Side-chain replacements in a nanobody against Helicobacter RsmD

Target, ribosomal RNA small subunit methyltransferase D (RsmD): MPTPLFKILGGSLKGLSLHLPPKTTTRPTKAIIKQSVFNVLGTSIQNSSFIEVFGGSASMGLEALSLGAHQALFFEKDPLVFKVLQQNIQLCQARLQSLRAQSYLGDAFQLLPTHLAHLELQGLLILYLDPPFKPNLYPLCWELLEKLDLTRALEHGVLIILEHQSSEHMGTNPPSFSIIKQRKFGKTSLSYYIFKGK

Starting nanobody: EVQLVESGGGLVQAGGSLRLSCAASGFTSPPNLVTWYRQAPGKEREWVAAIDSVGDTTYADSVKGRFTISRDNSKNTVYLQMNSLKPEDTAVYYCNVRSFDSNENLQHYWGQGTQVTVSS

A model of the two together, with the target as the first chain:
């Protein structure tokens, strides 16, 4: 069977075709969500650090790099999905060799705190979370976010973007975060949170 | 045009008080996050306090209990009440805003700063 494809929508890699993992079926909503995210970010994407916490196909982080993000990090625990993620990074790097993309095979809940602590920051820090459709993961996402050392990034700004089912309530976000925008795209919603310090 | 104007700095004796103001203009709604930073000579800029659009606040440990951040949305102004000032509070204090502009793009603004000097 042919592997499903998607495209980089804008920036220096515009039009590059990349691969979706097997059994991925949702494309039109993904493109609209991606367009909305990067429209909201506008010029704030320039020189940013973009962390795709649940890496998947790397669609969001690679788009960020194409639009001028300084670097992107990706975490993926499924080895088969991770191979597709790495292939997509390699396709982008073949076209733009200076592209700063790093991917890690493993559980983001275990790996992200250490990798973030050592990351060199210079612009907006963006954490994009699209966890699997298991609602019990949202409290764990908040636990992860609370244990990250985000205070050193506060001067640059820290933005959390959570992609979630529209029918799910995320619960009360911890005091360290403020919701600043929410957008609904049918069954999928985006919630934007800003870190304000502990 | 967005403008941030800090005021209220000055010279004060240790144990004294000052109230800093950050007047914001050109925003269509209350800023999503307003943060005070300070920078002493030869040191890195450090976070002091933040307030969001609904009035929830956070503070650095070094100022907790002495400083209070507040907002008056009718005046588009955020205040930093600084009590029990110490010489180590001497710094330039900066107002920082993160907010959506009229095109719903996330923007980041800095003020010019206001000097606070605490003498012993």
């Amino acid at each position: 069977m042919p592997t499903p494809l998607f495209k980089i929508l804008g920036g220096s890699l515009k039009g590059l075709s990349l691969h979706l993992p097997p059994k991925t079926t949702t494309r039109p909503t993904k493109a609209i969500i991606k367009q909305s995210v990067f429209n909201v970010l506008g010029t704030s994407i320039q020189n940013s650090s973009f962390i795709e916490v649940f890496g998947g196909s790397a669609s969001m982080g690679l788009e960020a790099l194409s639009l001028g993000a300084h670097q992107a990090l990706f975490f993926e625990k499924d080895p088969l999905v991770f191979k597709v993620l790495q292939q997509n990074i390699q396709l982008c790097q073949a076209r733009l060799q200076s592209l700063r993309a790093q991917s890690y095979l493993g559980d983001a809940f275990q790996l992200l705190p250490t990798h973030l602590a050592h990351l060199e920051l210079q612009g907006l820090l963006i954490l994009y979370l699209d966890p699997p459709f298991k609602p019990n993961l949202y409290p764990l996402c908040w636990e992860l976010l609370e244990k990250l050392d985000l205070t050193r990034a506060l001067e640059h700004g820290v933005l959390i973007i959570l992609e979630h089912q529209s029918s799910e309530h995320m619960g009360t976000n911890p005091p360290s975060f403020s919701i600043i925008k929410q957008r609904k795209f049918g069954k999928t919603s985006l919630s934007y949170y800003i870190f304000k310090g502990k | 045009e967005v403008q941030l104007v800090e005021s209220g700095g000055g010279l004060v004796q240790a144990g004294g008080s000052l109230r800093l103001s950050c007047a914001a203009s050109g925003f269509t709604s209350p800023p999503n996050l307003v943060t005070w930073y300070r920078q002493a000579p030869g040191k890195e800029r450090e976070w002091v306090a933040a307030i969001d659009s609904v009035g929830d606040t956070t503070y650095a440990d070094s100022v907790k209990g002495r400083f209070t951040i507040s907002r008056d949305n009718s005046k588009n102004t955020v205040y930093l009440q600084m009590n029990s000032l110490k010489p180590e509070d001497t710094a330039v204090y900066y107002c920082n805003v993160r907010s959506f502009d009229s095109n719903e793009n996330l923007q980041h603004y800095w003020g010019q700063g206001t000097q606070v000097t605490v003498s012993s």

The site takes in the target's helical residues Val40, Ser44, Leu154 and Glu155, strand residues Ser178, Ile180, Lys181 and Ile194, and the tail from Lys196 onward. All three nanobody CDRs and part of the framework touch it. Numbering is sequential along each chain, with no antibody scheme.

Every structure and binding effect here is computed, not measured. Replacements are always in the binder, and each design is compared with its parent, the best design so far.

The first design combines Arg98Phe and His108Gln in CDR3. Arg98 hydrogen-bonds to the target's His156 backbone and rests on Ile194, while His108 grazes target Glu155. The binder bearing both is predicted to engage the target more tightly, and becomes the parent. Phe98 lies against target Gly157 and Ile194, and Gln108 hydrogen-bonds to the Glu155 backbone. Either the nonpolar packing or the new bond could explain the gain.

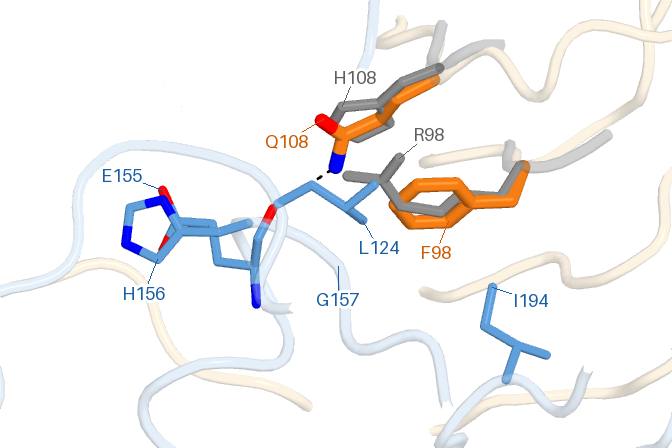
Arg98Phe and His108Gln near target Glu155, Gly157 and Ile194, with old side chains gray, new ones orange and target residues blue. Dashes in these pictures mark polar contacts in a single prediction; only those that persist from model to model count as bonds in the text.

Next come Asp52Trp and Thr58Tyr in CDR2. Asp52 hydrogen-bonds to target Ser178 and pairs with Lys196, whose backbone hydrogen-bonds to Thr58. Per the model, these replacements greatly impair recognition. No reliable pose emerges, plausibly because the salt bridge is gone and two large rings need room.

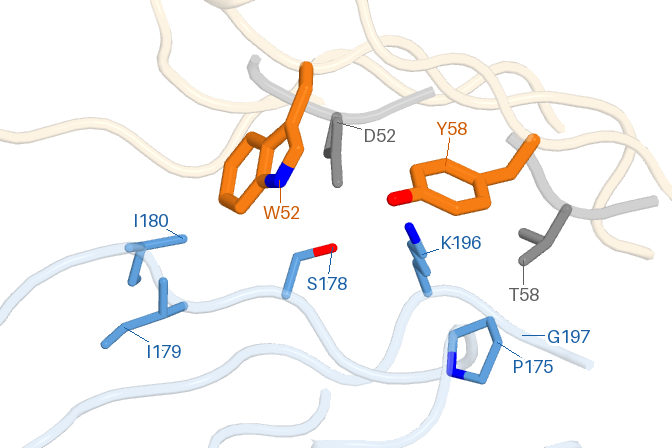
Asp52Trp and Thr58Tyr near target Ser178, Lys196 and Gly197.

Phe98Leu with Leu106Phe swaps two hydrophobic side chains. Phe98 covers target Gly157 and Ile194; Leu106 touches Leu159 and Ile180 and makes backbone hydrogen bonds to Val40 and Ser44. Relative to the parent, this design is predicted to bind about the same, and is not kept. Those contacts survive, and Phe106 also reaches target Leu124 and Ile194, perhaps offsetting the smaller Leu98.

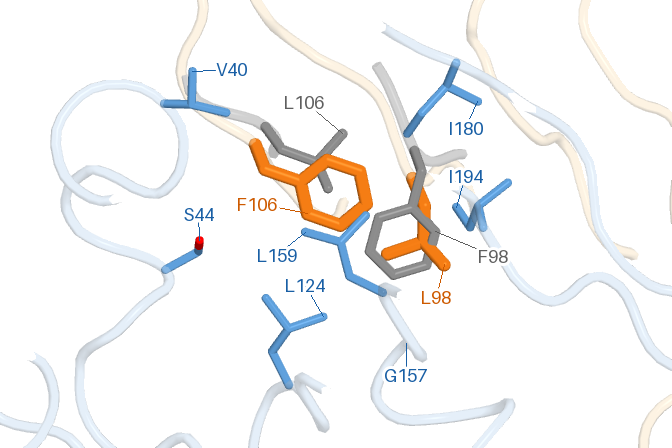
Leu106Phe and Phe98Leu among target Leu124, Leu159, Ile180 and Ile194.

Thr58Ser and Phe98Asp alter the threonine against target Lys196 and Gly197 and the ring on Ile194. In this variant, modelled recognition is far poorer than in the parent. The complex cannot be placed with confidence. A carboxylate on a nonpolar patch is a likely cost, though losing the threonine methyl may also matter.

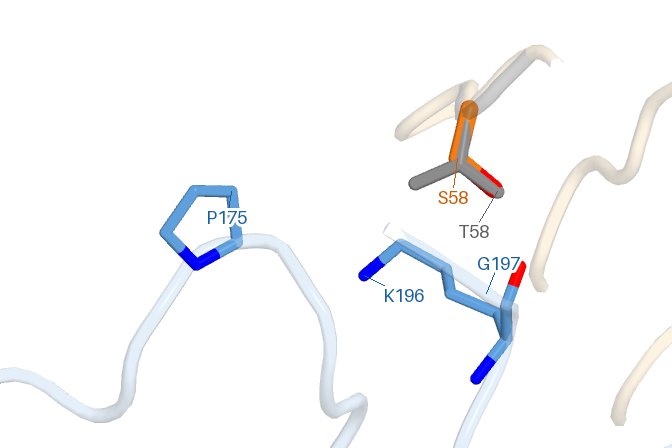
Thr58Ser near target Lys196 and Gly197, with the variant laid onto the parent's pose.

Leu33Trp changes a CDR1 residue resting on target Ile194 and Lys196, and Gln107Asn one that only brushes target Thr43. Relative to the parent, they sharply weaken the predicted association. With no dependable pose, crowding by tryptophan is only a guess.

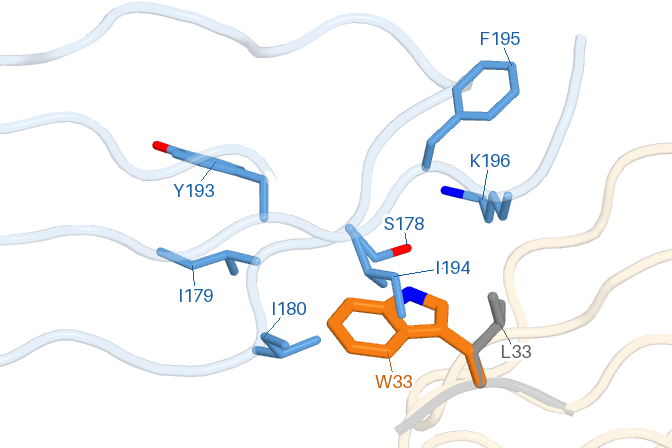
Leu33Trp near target Ile194 and Lys196, with the variant laid onto the parent's pose.

Leu33Met and Phe98Gln replace two residues that share target Ile194. This variant is predicted to be a much weaker binder than the parent. Met33 keeps leucine's contacts and adds target Phe195, but Gln98 leaves Gly157, and binder Asn105 loses its bond to target Asn39. A flexible chain and a polar amide may cover Ile194 less well.

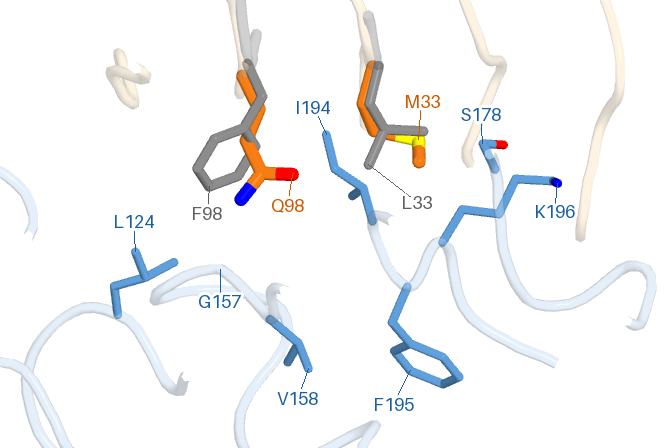
Leu33Met and Phe98Gln around target Gly157, Ile194 and Phe195.

Leu106Val and Gln108Lys change the leucine on target Leu159 and Ile180 and the glutamine bonded to the Glu155 backbone. The binder bearing them is expected to engage the target less tightly than the parent. Lys108 bonds to the backbones of target Glu155 and His156, but Val106 loses Leu159, Ile180 and the backbone bond to Val40. Valine seems too short to reach where leucine and phenylalanine do.

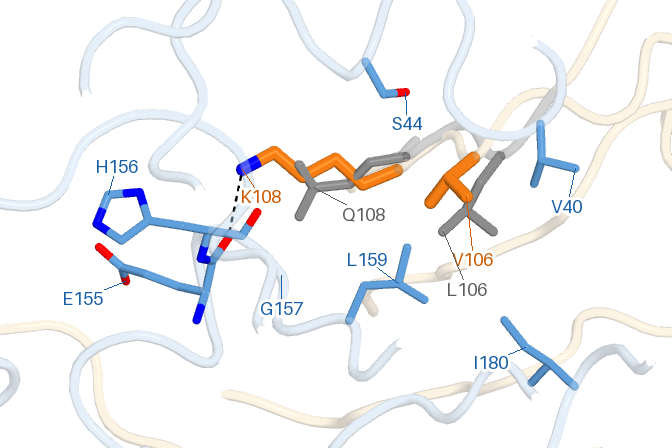
Leu106Val and Gln108Lys near target Val40, Glu155, Leu159 and Ile180.

Thr58Tyr returns alongside Phe100Asp. Thr58 sits against target Lys196 and Gly197, and Phe100 on Ile180 and Lys181. Per the model, the pair severely impairs recognition. No convincing pose is found. Aspartate might pair with Lys181 but would cover Ile180 poorly, and Tyr58 is suspect too.

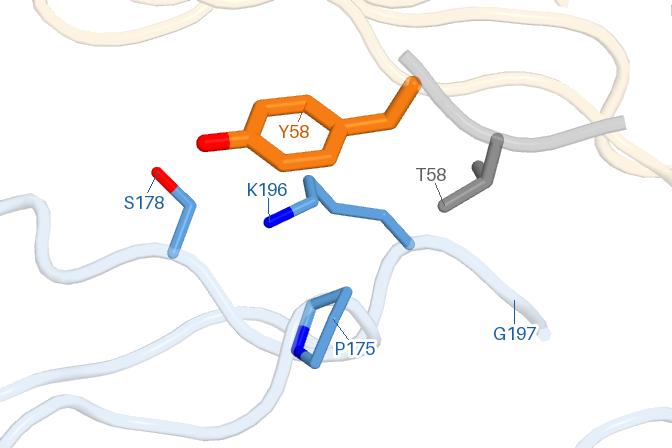
Thr58Tyr near target Pro175, Lys196 and Gly197.

Leu33Gln and Phe100Trp alter the contacts with target Ile194 and Lys196, and with Ile180 and Lys181, respectively. Relative to the parent, the design is predicted to bind far worse. Gln33 hydrogen-bonds to the target's Phe195 backbone but leaves Ile194, while Trp100 keeps the old contacts and adds Val40. Lost nonpolar cover may outweigh these additions, and binder Tyr37 and Asn105 also lose hydrogen bonds.

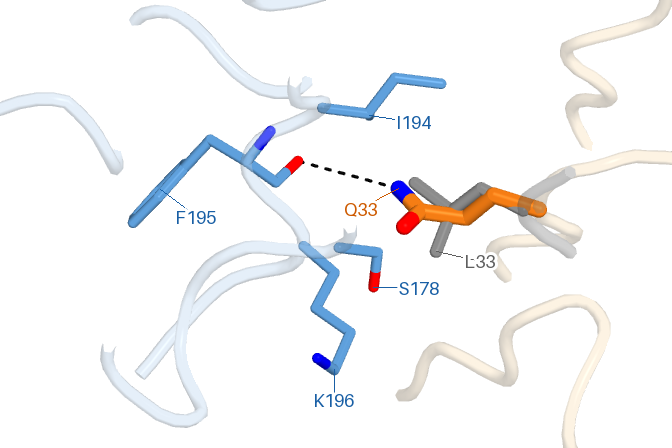
Leu33Gln near target Ile194, Phe195 and Lys196.

Pro31Leu is paired with Asn105Arg. Pro31 has no lasting target contact, while Asn105 touches target Gly42 and bonds to the Asn39 backbone. In this variant, computed recognition improves over the parent, so both replacements are carried forward. Leu31 makes no steady contact either, and Arg105 keeps Gly42 but drops the hydrogen bond. The contacts do not explain the gain.

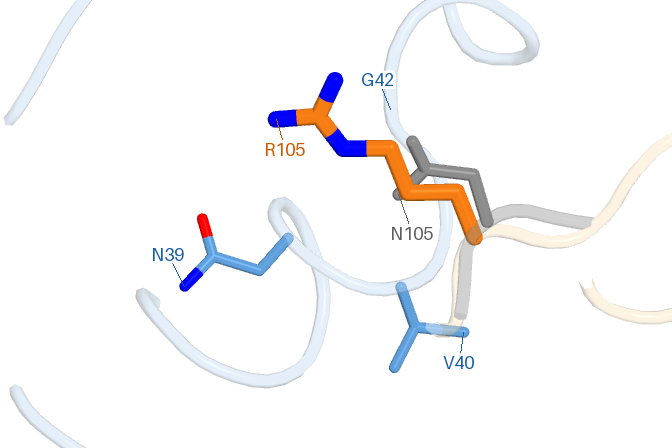
Asn105Arg near target Asn39, Val40 and Gly42.

Phe98Tyr and Phe100Tyr add hydroxyls to the rings on target Gly157 and Ile194, and on Ile180 and Lys181. Relative to the parent, they greatly weaken the modelled association. No pose is trustworthy. One or both hydroxyls may lack room or a hydrogen-bond partner.

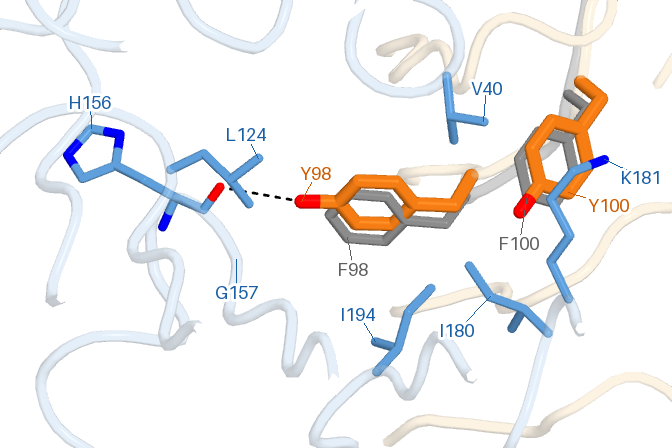
Phe98Tyr and Phe100Tyr near target Gly157, Ile180, Lys181 and Ile194.

Leu33Gly and Asp52Ser shorten two residues that meet target Lys196, one by packing and one by a salt bridge. The variant is predicted to be a far weaker binder than the parent. Gly33 has no steady contact, Ser52 only skims target Ser178 and Lys196, and binder Thr58 loses its bond to the Lys196 backbone. The hold on the target's tail appears to loosen.

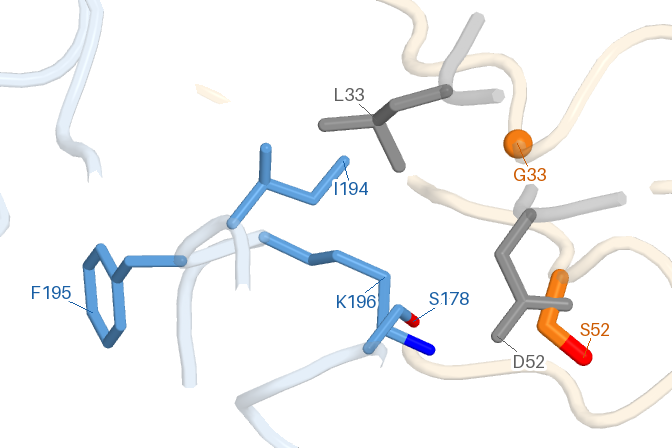
Asp52Ser and Leu33Gly near target Ser178, Ile194 and Lys196.

Asn32Thr and Leu33Tyr change neighbors lying on target Ile180 and on Ile194 and Lys196. The binder bearing them is expected to engage the target less tightly than the parent. Thr32 hardly reaches Ile180. Tyr33 bonds to target Ser178 and touches Ile180 and Ile194, but both it and binder Thr58 lose their packing on Lys196, which may be the cost.

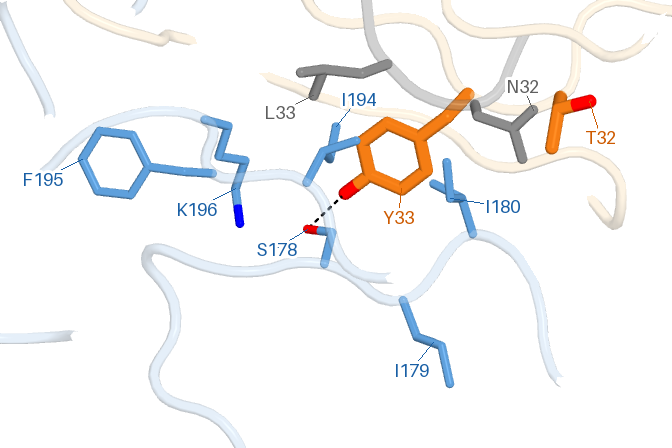
Leu33Tyr and Asn32Thr near target Ser178, Ile180, Ile194 and Lys196.

Phe98Leu reappears with Glu104Thr. Phe98 covers target Gly157 and Ile194, and Glu104 forms a salt bridge with Lys181. Per the model, this combination strongly impairs recognition. Leu98 now only grazes Gly157, and Thr104 cannot form the bridge. Leu98 was tolerated beside Phe106, so the lost charge pair, the absence of that ring, or both could be responsible.

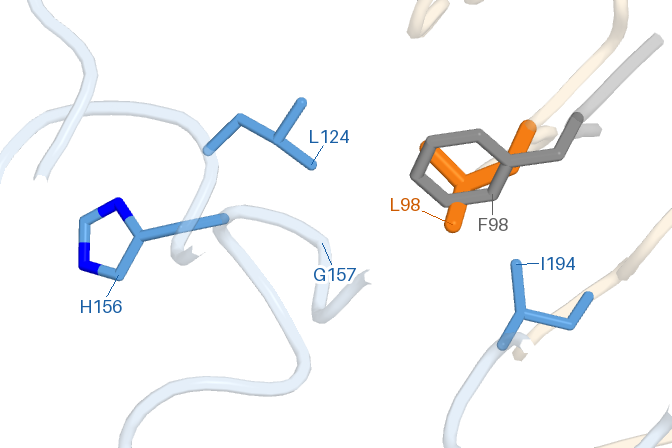
Phe98Leu near target Gly157 and Ile194.

Asp52Tyr and Tyr59Asn replace the aspartate joining target Ser178 and Lys196 and a tyrosine that brushes Lys198. Relative to the parent, the design is predicted to bind worse. Tyr52 still bonds to Ser178, Asn59 makes no lasting contact, and binder Leu33 shifts off Lys196. As with the other replacements at 52, losing the salt bridge is a plausible cause.

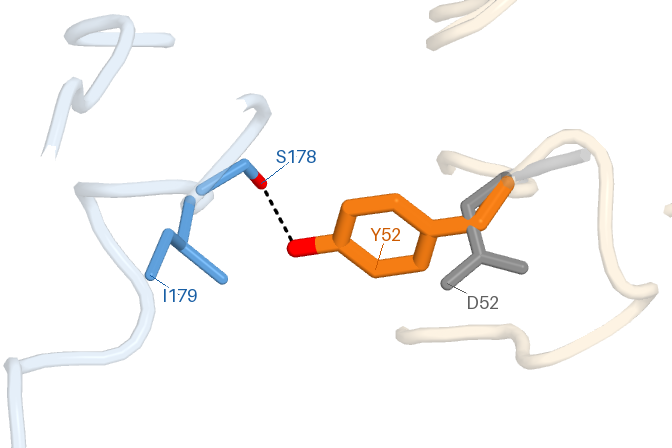
Asp52Tyr near target Ser178 and Ile179, with the parent laid onto the new pose.

Thr28Pro and Asn32Ala both fall in CDR1, where Thr28 has no steady target contact and Asn32 rests on target Ile180. In this variant, predicted recognition is better than in the parent, and both replacements are kept. Pro28 stays clear of the target, and Ala32 retains Ile180. A methyl may suit isoleucine better than an amide, or proline may stiffen the loop.

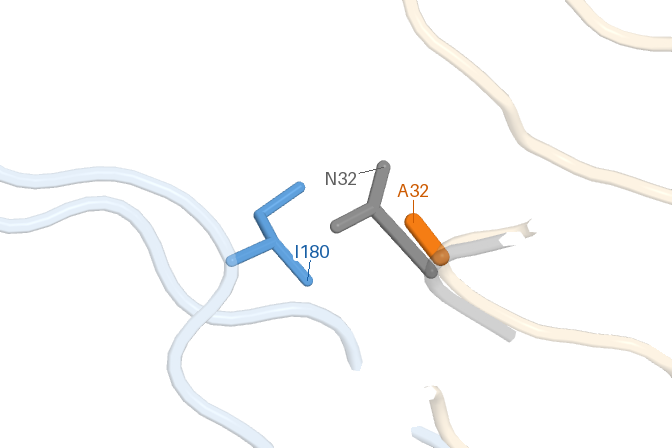
Asn32Ala beside target Ile180.

That design is the best overall, with a confidently modelled interface and far better predicted binding than the start. It carries Thr28Pro, Pro31Leu, Asn32Ala, Arg98Phe, Asn105Arg and His108Gln.

Final nanobody: EVQLVESGGGLVQAGGSLRLSCAASGFPSPLALVTWYRQAPGKEREWVAAIDSVGDTTYADSVKGRFTISRDNSKNTVYLQMNSLKPEDTAVYYCNVFSFDSNERLQQYWGQGTQVTVSS

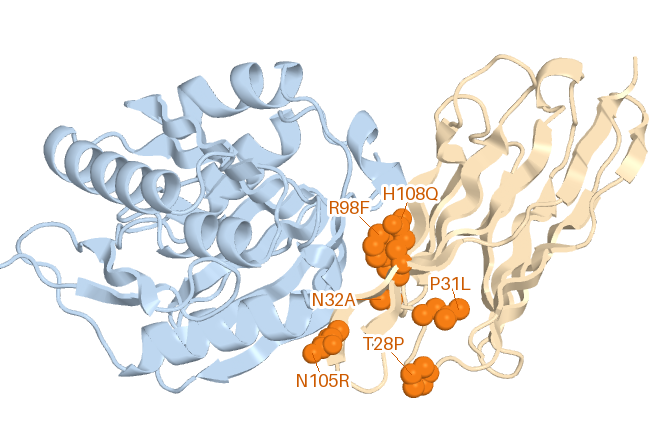
The whole final complex, target pale blue and binder pale orange, with side chains that differ from the start as orange spheres.

Because replacements came in pairs, preferences at single positions remain inferences. The predictions favor nonpolar cover over target Ile194, Ile180 and Leu159, supplied by binder Leu33, Phe98, Phe100 and Leu106, with a small Ala32 alongside. Leu98 with Phe106 does about as well. Around that patch they favor binder Asp52 and Glu104 opposite target Lys196 and Lys181, Thr58 against the target's tail, and Gln108 at the target's Glu155 backbone. Framework Tyr37, Arg45, Trp47 and Trp110 line target Leu154 and Glu155 but were never varied.

The predictions disfavor polar groups at binder positions 98 and 100, even a tyrosine hydroxyl, as well as a short side chain at 106, large rings at 52 or 58, and removing either acid. Every design that replaced Leu33 also fared worse, even when it gained a hydrogen bond.